The target was a bacterial T9SS type A sorting domain-containing protein, shown here as what may be a single domain: MVWKRALSDFGITSVNQINDEIPSGFELKQNYPNPFNPSTSIQFSVQSSRYVSLKVYDVVGREIATLVNNELPAGSYKYDFDGSKLSSGIYFYRLISGSFSEIKKMALIK

The starting binder was a nanobody: QVQLVESGGGLVQAGGSLRLSCAASGSLFLIRRMGWYRQAPGKQRELVAAIVFDIYTYYADSVKGRFTLSRDNAKNTVYLQMNSLKPEDTAVYYCNVRMEEDYWGQGTQVTVSS

In silico complex, binder last:
């Protein structure tokens, strides 16, 4: 089992590390639940300690939220996203870290 | 350093069809949106149709069912097939690519006569 630094050491309070395992690669998972109302969980993994950007966009590609925009140690992570202030509709979330880039679609149905 | 070359505009009678094309070249990186805006005289530029994150196609309500956006990835080209044209579709049509910034073509005039 690989020792992992606490997220508070990096000033991170809204993203949670899922377990102690070091992922085999970067990954962005489909949110759950989907559709969601008004909250959903977005899970992703970071293979090595790197700067990570996780952002939410609307159906015309307009940035509406930044969920993660900081360095994270290697690990698997979960962000609980609250869409209570958003209108029902299609949204996208994109994870960028170095050369890794992945996008997923999620549906808010209130 | 992105170049957008539009073609396909012109004059057409109401009920007719036109097909616009936009060939993109240059540093196309992390595209968020690729598609078409239009601007009629005295009006604000409005989004007509776009492919968003390469997984969703948006259409303005005023053009749904009449316009079809498609893309040829091998040529980095998007096409707007405009059917059942109406005089209110008269505008300058601009190709748009959004990455971190917006990039615009020079515009192509579409005129629909009654």
């Amino acid at each position: 089992m690989v020792w992992k630094r606490a997220l508070s050491d990096f000033g991170i309070t809204s993203v949670n590390q899922i377990n102690d395992e070091i992922p085999s690669g970067f990954e962005l998972k489909q949110n759950y639940p989907n559709p969601f109302n008004p909250s959903t969980s977005i899970q992703f993994s970071v293979q090595s300690s790197r700067y990570v950007s996780l952002k939410v966009y609307d159906v015309v590609g307009r940035e509406i939220a930044t969920l993660v925009n900081n360095e994270l140690p290697a690990g698997s992570y979960k962000y609980d996203f609250d869409g209570s202030k958003l209108s029902s509709g299609i949204y996208f979330y994109r994870l960028i870290s170095g050369s890794f880039s992945e996008i997923k679609k999620m549906a808010l149905i209130k | 350093q992105v170049q957008l070359v539009e073609s396909g505009g012109g004059l057409v009678q109401a009920g007719g069809s036109l097909r616009l094309s936009c060939a993109a070249s240059g540093s196309l990186f992390l595209i968020r949106r690729m598609g078409w805006y239009r601007q009629a005289p005295g009006k604000q530029r409005e989004l007509v149709a776009a492919i968003v994150f390469d997984i969703y196609t948006y259409y303005a309500d005023s053009v749904k069912g009449r316009f079809t956006l498609s893309r040829d990835n091998a040529k980095n080209t998007v096409y707007l097939q405009m059917n059942s044209l109406k005089p209110e579709d008269t505008a300058v049509y601009y190709c748009n690519v959004r990455m971190e910034e917006d990039y615009w073509g020079q515009g192509t005039q579409v005129t629909v006569s009654s």

The site combined target strand residues K55, Y57, I90, F92, R94, I96, S101 and I103 with a loop running from D58 to R62. Numbering is sequential along each chain rather than by an antibody scheme. All structures and binding changes described here came from a prediction model, and none was measured.

## Design 1: I31N, V52T, I55L

Swapping I31N in CDR1 together with V52T and I55L in CDR2 was predicted to be very harmful. In the starting baseline, I31 grazed target R94, V52 lay against V59, V60 and F92, and I55 met F92 and I103. The variant could not be placed reliably, so its contacts were unknown and no single swap could be blamed.

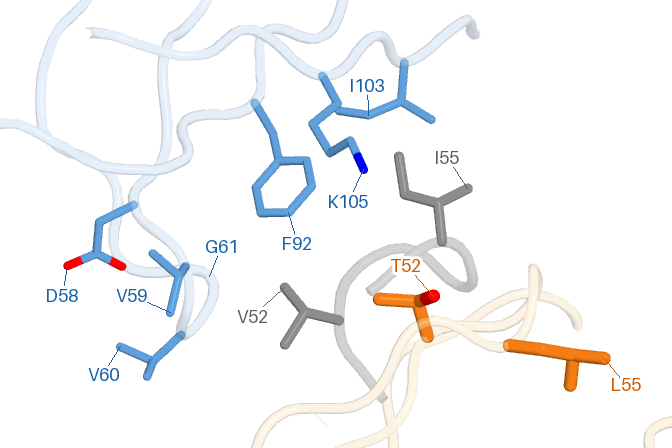
V52T and I55L laid onto the earlier pose near target V59, V60, F92 and I103, with old side chains gray, new ones orange and target residues blue. Throughout, dashed lines are the polar contacts of just the one model drawn; the text counts only contacts that most of the models share.

## Design 2: I31V

I31V in CDR1 outperformed the baseline in silico. The smaller valine only brushed target R94, as isoleucine had, so the contacts did not explain the gain. This design became the baseline.

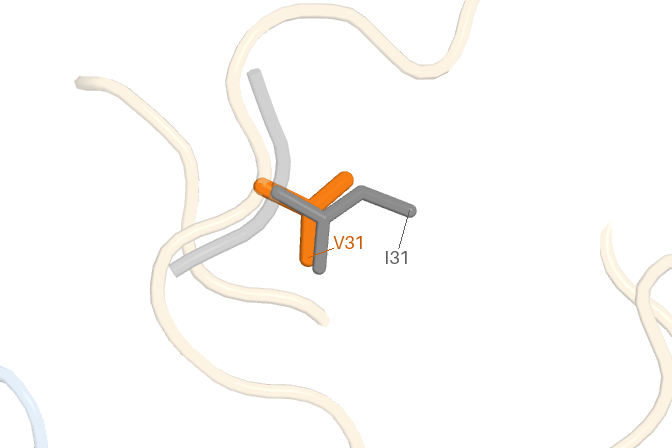
I31V, with no target residue close enough to be drawn.

## Design 3: Y58S

The predicted effect of Y58S in CDR2 was negative. Tyrosine had rested on target V60, whereas serine just skimmed V59, and framework L47 also lost V60. New contacts from binder L30 to target R94 and binder R33 to V60 apparently did not compensate in this background.

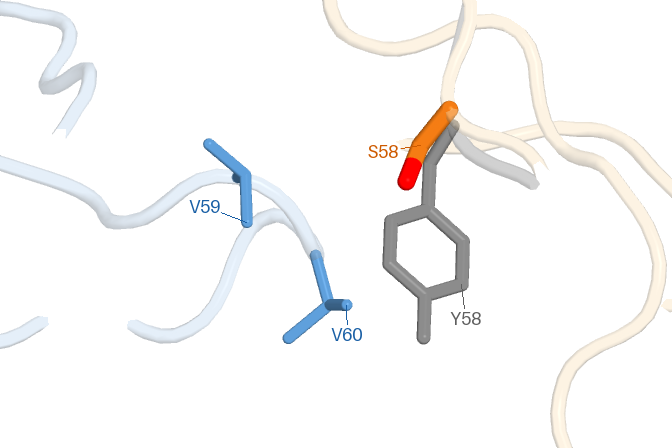
Y58S beside target V59 and V60.

## Design 4: Y56D

Y56D in CDR2 was predicted to destabilize the complex. The tyrosine had spanned target V59, I90 and F92. Aspartate kept only F92 and formed a salt bridge with K105, while binder F53 gained G61. An exposed charge pair was probably a poor trade for covering a nonpolar patch.

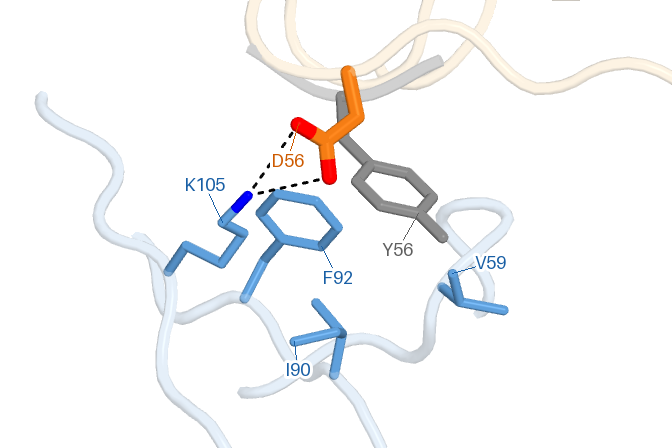
Y56D among target V59, I90, F92 and K105.

## Design 5: L30Q, R32T, Y58I

Combining L30Q and R32T in CDR1 with Y58I in CDR2 underperformed in silico. Position 30 exchanged a backbone hydrogen bond to target R94 for contact with I96. T32 retained arginine's contact with Y57 and hydrogen bond to the G61 backbone, and also nestled against G61. I58 hardly reached V59 or V60, and binder L47 lost V60. The cost could not be assigned to one swap.

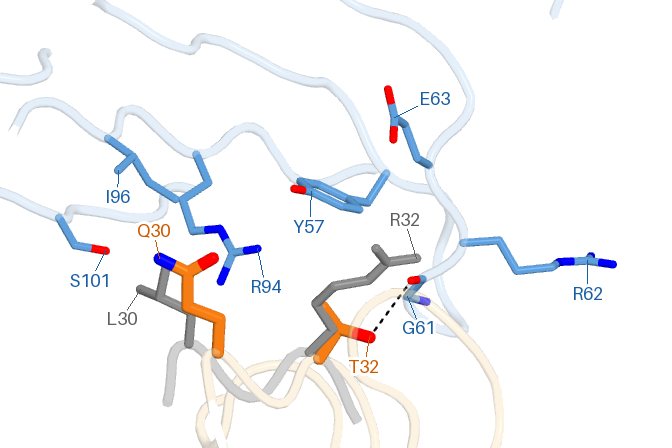
R32T and L30Q near target Y57, G61, R94 and I96.

## Design 6: L30N

L30N in CDR1 had a strongly negative predicted effect. Asparagine preserved the backbone hydrogen bond to target R94 and added a hydrogen bond to S101, so the contacts did not account for the drop. Leucine's nonpolar character may have mattered.

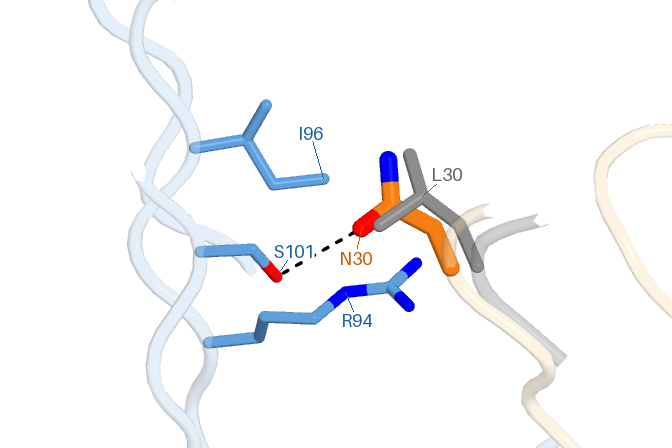
L30N beside target R94, I96 and S101.

## Design 7: V31F, Y56N, Y58F

V31F in CDR1, with Y56N and Y58F in CDR2, was predicted to be harmful. F31 stayed at the fringe of target R94, and F58 held V60 as tyrosine had. N56 kept F92 but gave up V59 and I90, and binder I55 lost I103. The resemblance to Y56D made position 56 a plausible, though unproven, cause.

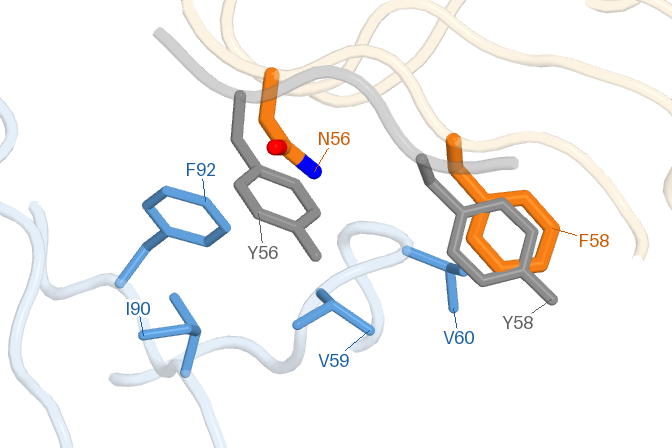
Y56N and Y58F near target V59, V60, I90 and F92.

## Design 8: I55S

With I55S in CDR2, the binder underperformed in silico. Isoleucine had leaned on target F92 and I103, while serine made only glancing contact with F92. A small polar side chain likely left this hydrophobic surface too exposed.

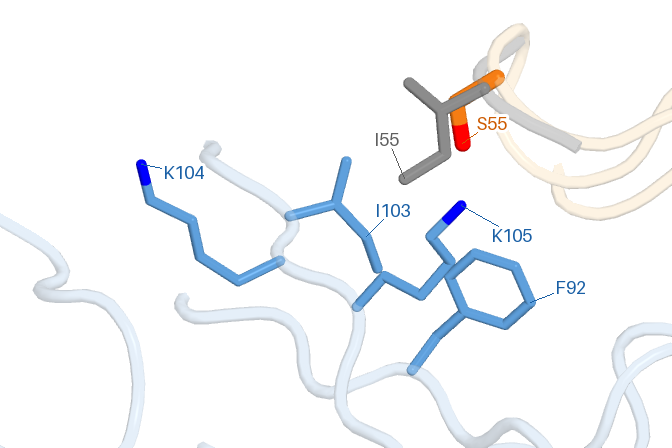
I55S near target F92 and I103.

## Design 9: R32M

R32M in CDR1 was predicted to destabilize the complex severely. Methionine stayed against target Y57 but lost arginine's hydrogen bond to the G61 backbone. Nothing replaced that link to the loop, which may explain the loss.

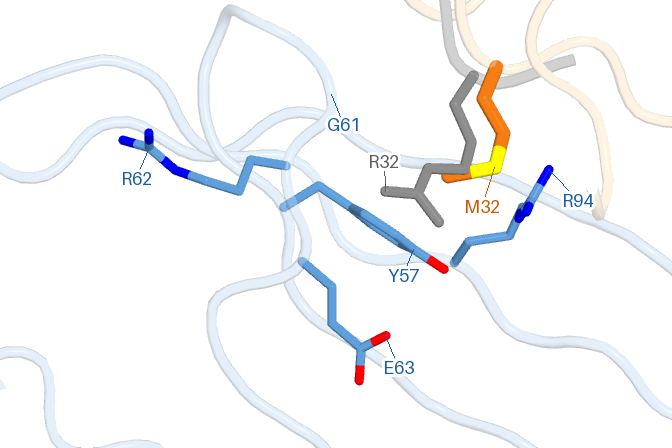
R32M near target Y57, G61 and R94.

## Design 10: F53V

The CDR2 swap F53V underperformed by a wide margin in silico. Phenylalanine had sat among target Y57, F92, R94 and I103, and with valine the model found no trustworthy binding arrangement. Valine was presumably too short to bridge these residues as a ring could.

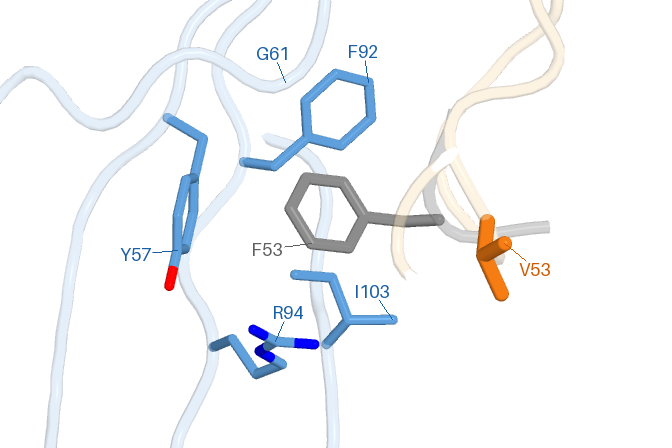
F53V laid onto the earlier pose among target Y57, F92, R94 and I103.

## Design 11: R32I

R32I in CDR1 was predicted to stabilize the complex. Like methionine, isoleucine kept target Y57 and gave up the hydrogen bond to G61, but it also fitted against G61. Both swaps removed a positive charge near target R94, so the branched shape seemed the likelier difference. R32I joined I31V in the baseline.

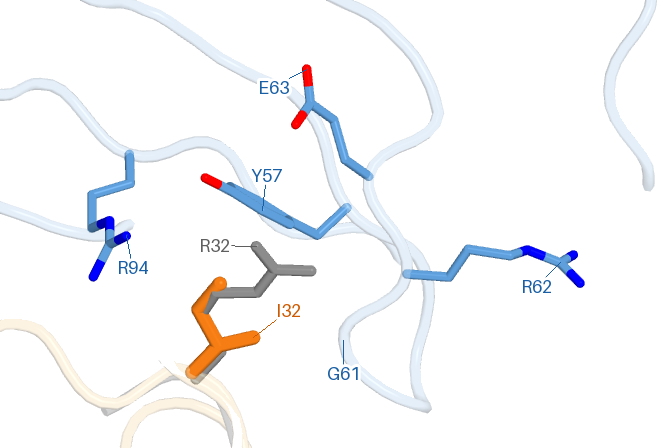
R32I near target Y57, G61 and R94.

## Design 12: F29S, R33A, Y58S

F29S and R33A in CDR1, together with Y58S in CDR2, were predicted to be helpful. Position 29 had no lasting target contact before or after. A33 lost arginine's hydrogen bond to the target V60 backbone, but R98 in the binder's CDR3 now bonded to that backbone and lay against G61. S58 traded tyrosine's V60 contact for a hydrogen bond to the V59 backbone.

Y58S alone had been unfavorable on an earlier baseline, so its effect seemed to depend on its neighbors. No swap could be credited separately, and all three were carried forward.

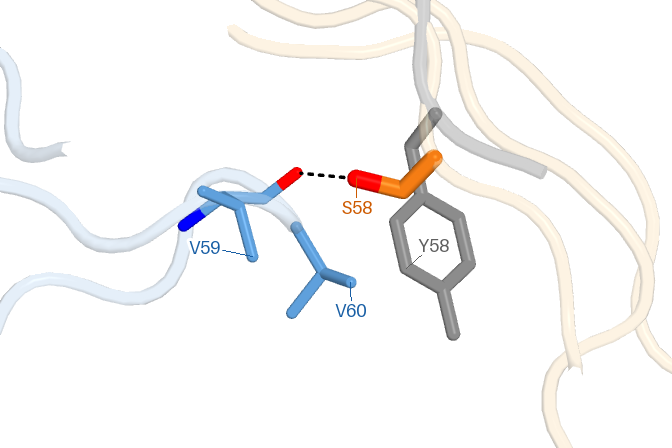
Y58S beside target V59 and V60.

## Design 13: V52F

For V52F in CDR2, the predicted effect was sharply negative. Phenylalanine kept target V60 but exchanged F92 for G61. Binder I32 lost Y57, L47 lost V60 and Y56 lost I90, although V31 gained a backbone hydrogen bond to R94. The ring was probably too bulky and displaced the surrounding interface.

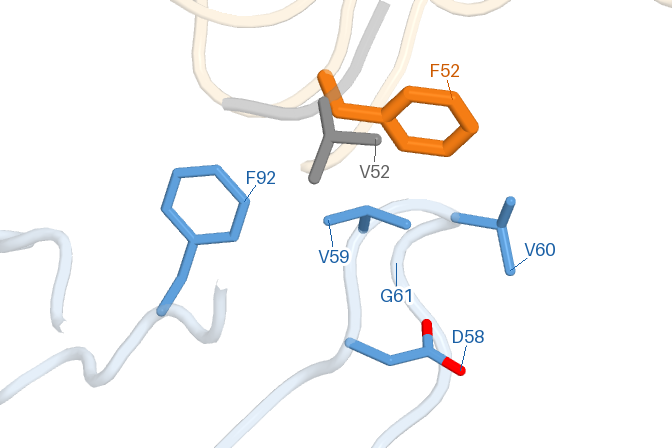
V52F near target V60, G61 and F92.

## Design 14: R98K

R98K in CDR3 was predicted to be harmless, with no clear gain, and the baseline stood. Lysine kept target G61 but lacked arginine's hydrogen bond to the V60 backbone and its close approach to the like-charged R62. Binder V52 gained G61. These changes may have offset one another.

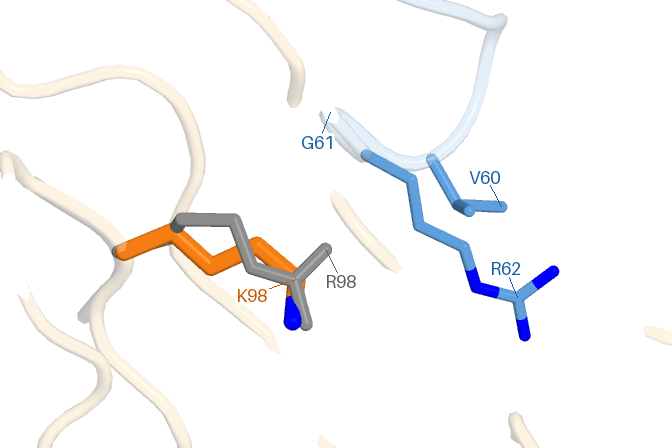
R98K beside target V60, G61 and R62.

## Design 15: I32Y, V52F, F53V

Making I32Y in CDR1 alongside V52F and F53V in CDR2 was predicted to be highly harmful. Y32 touched and hydrogen-bonded to target Y57 but lost G61. F52 left V60 and took over much of the old F53 site, meeting Y57, G61, F92 and I103, while V53 only grazed R94 and I103. Binder L30 lost its backbone bond to R94. Moving the ring along by one position thus gave no rescue in this combination.

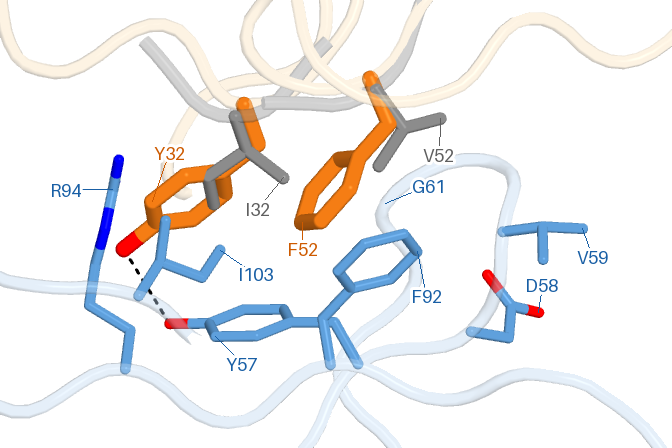
V52F and I32Y near target Y57, G61, F92 and I103.

## Design 16: V31T, V52S, Y56M

V31T in CDR1 plus V52S and Y56M in CDR2 underperformed in silico. T31 remained marginal to target R94, and M56 preserved tyrosine's contacts with V59, I90 and F92. S52 gave up V60 and F92 for a hydrogen bond to the V59 backbone, which binder S58 lost. Reduced nonpolar contact at 52 was a plausible cause, though it was not isolated.

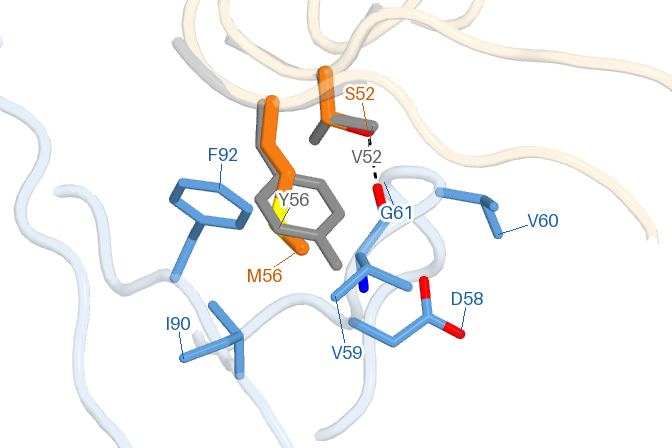
V52S and Y56M near target V59, V60, I90 and F92.

## The resulting binder

Design 12 was the best overall, carrying F29S, I31V, R32I, R33A and Y58S. It far outperformed the start in silico, and its interface was modelled with confidence.

Its sequence was: QVQLVESGGGLVQAGGSLRLSCAASGSLSLVIAMGWYRQAPGKQRELVAAIVFDIYTSYADSVKGRFTLSRDNAKNTVYLQMNSLKPEDTAVYYCNVRMEEDYWGQGTQVTVSS

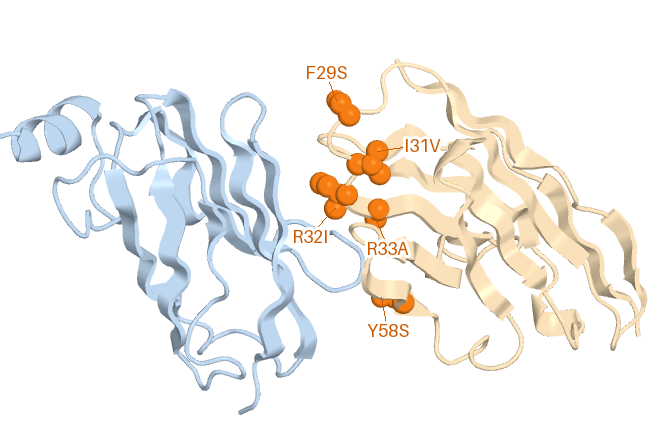
The final complex, with the target pale blue, the binder pale orange and side chains that differ from the start as orange spheres.

## What the target wants

The predictions favored a hydrophobic CDR2 covering the target's strands and loop: an aromatic F53 among Y57, F92, R94 and I103, a compact V52 against V60 and F92, a nonpolar I55 on F92, and a large Y56 across V59, I90 and F92. In CDR1 they favored leucine at 30 beside target R94 and I96, valine over isoleucine at 31, and isoleucine at 32 against Y57 and G61.

Framework L47 covered target V60, while binder S58 and R98 hydrogen-bonded to the loop's backbone. Lysine served about as well at 98, and serine at 58 was favored only in combination.

The predictions argued against bulk at 52, shrinking 53, methionine at 32, and small polar or charged residues at 30, 55 and 56. A new hydrogen bond or salt bridge was not in itself a sign of better predicted binding.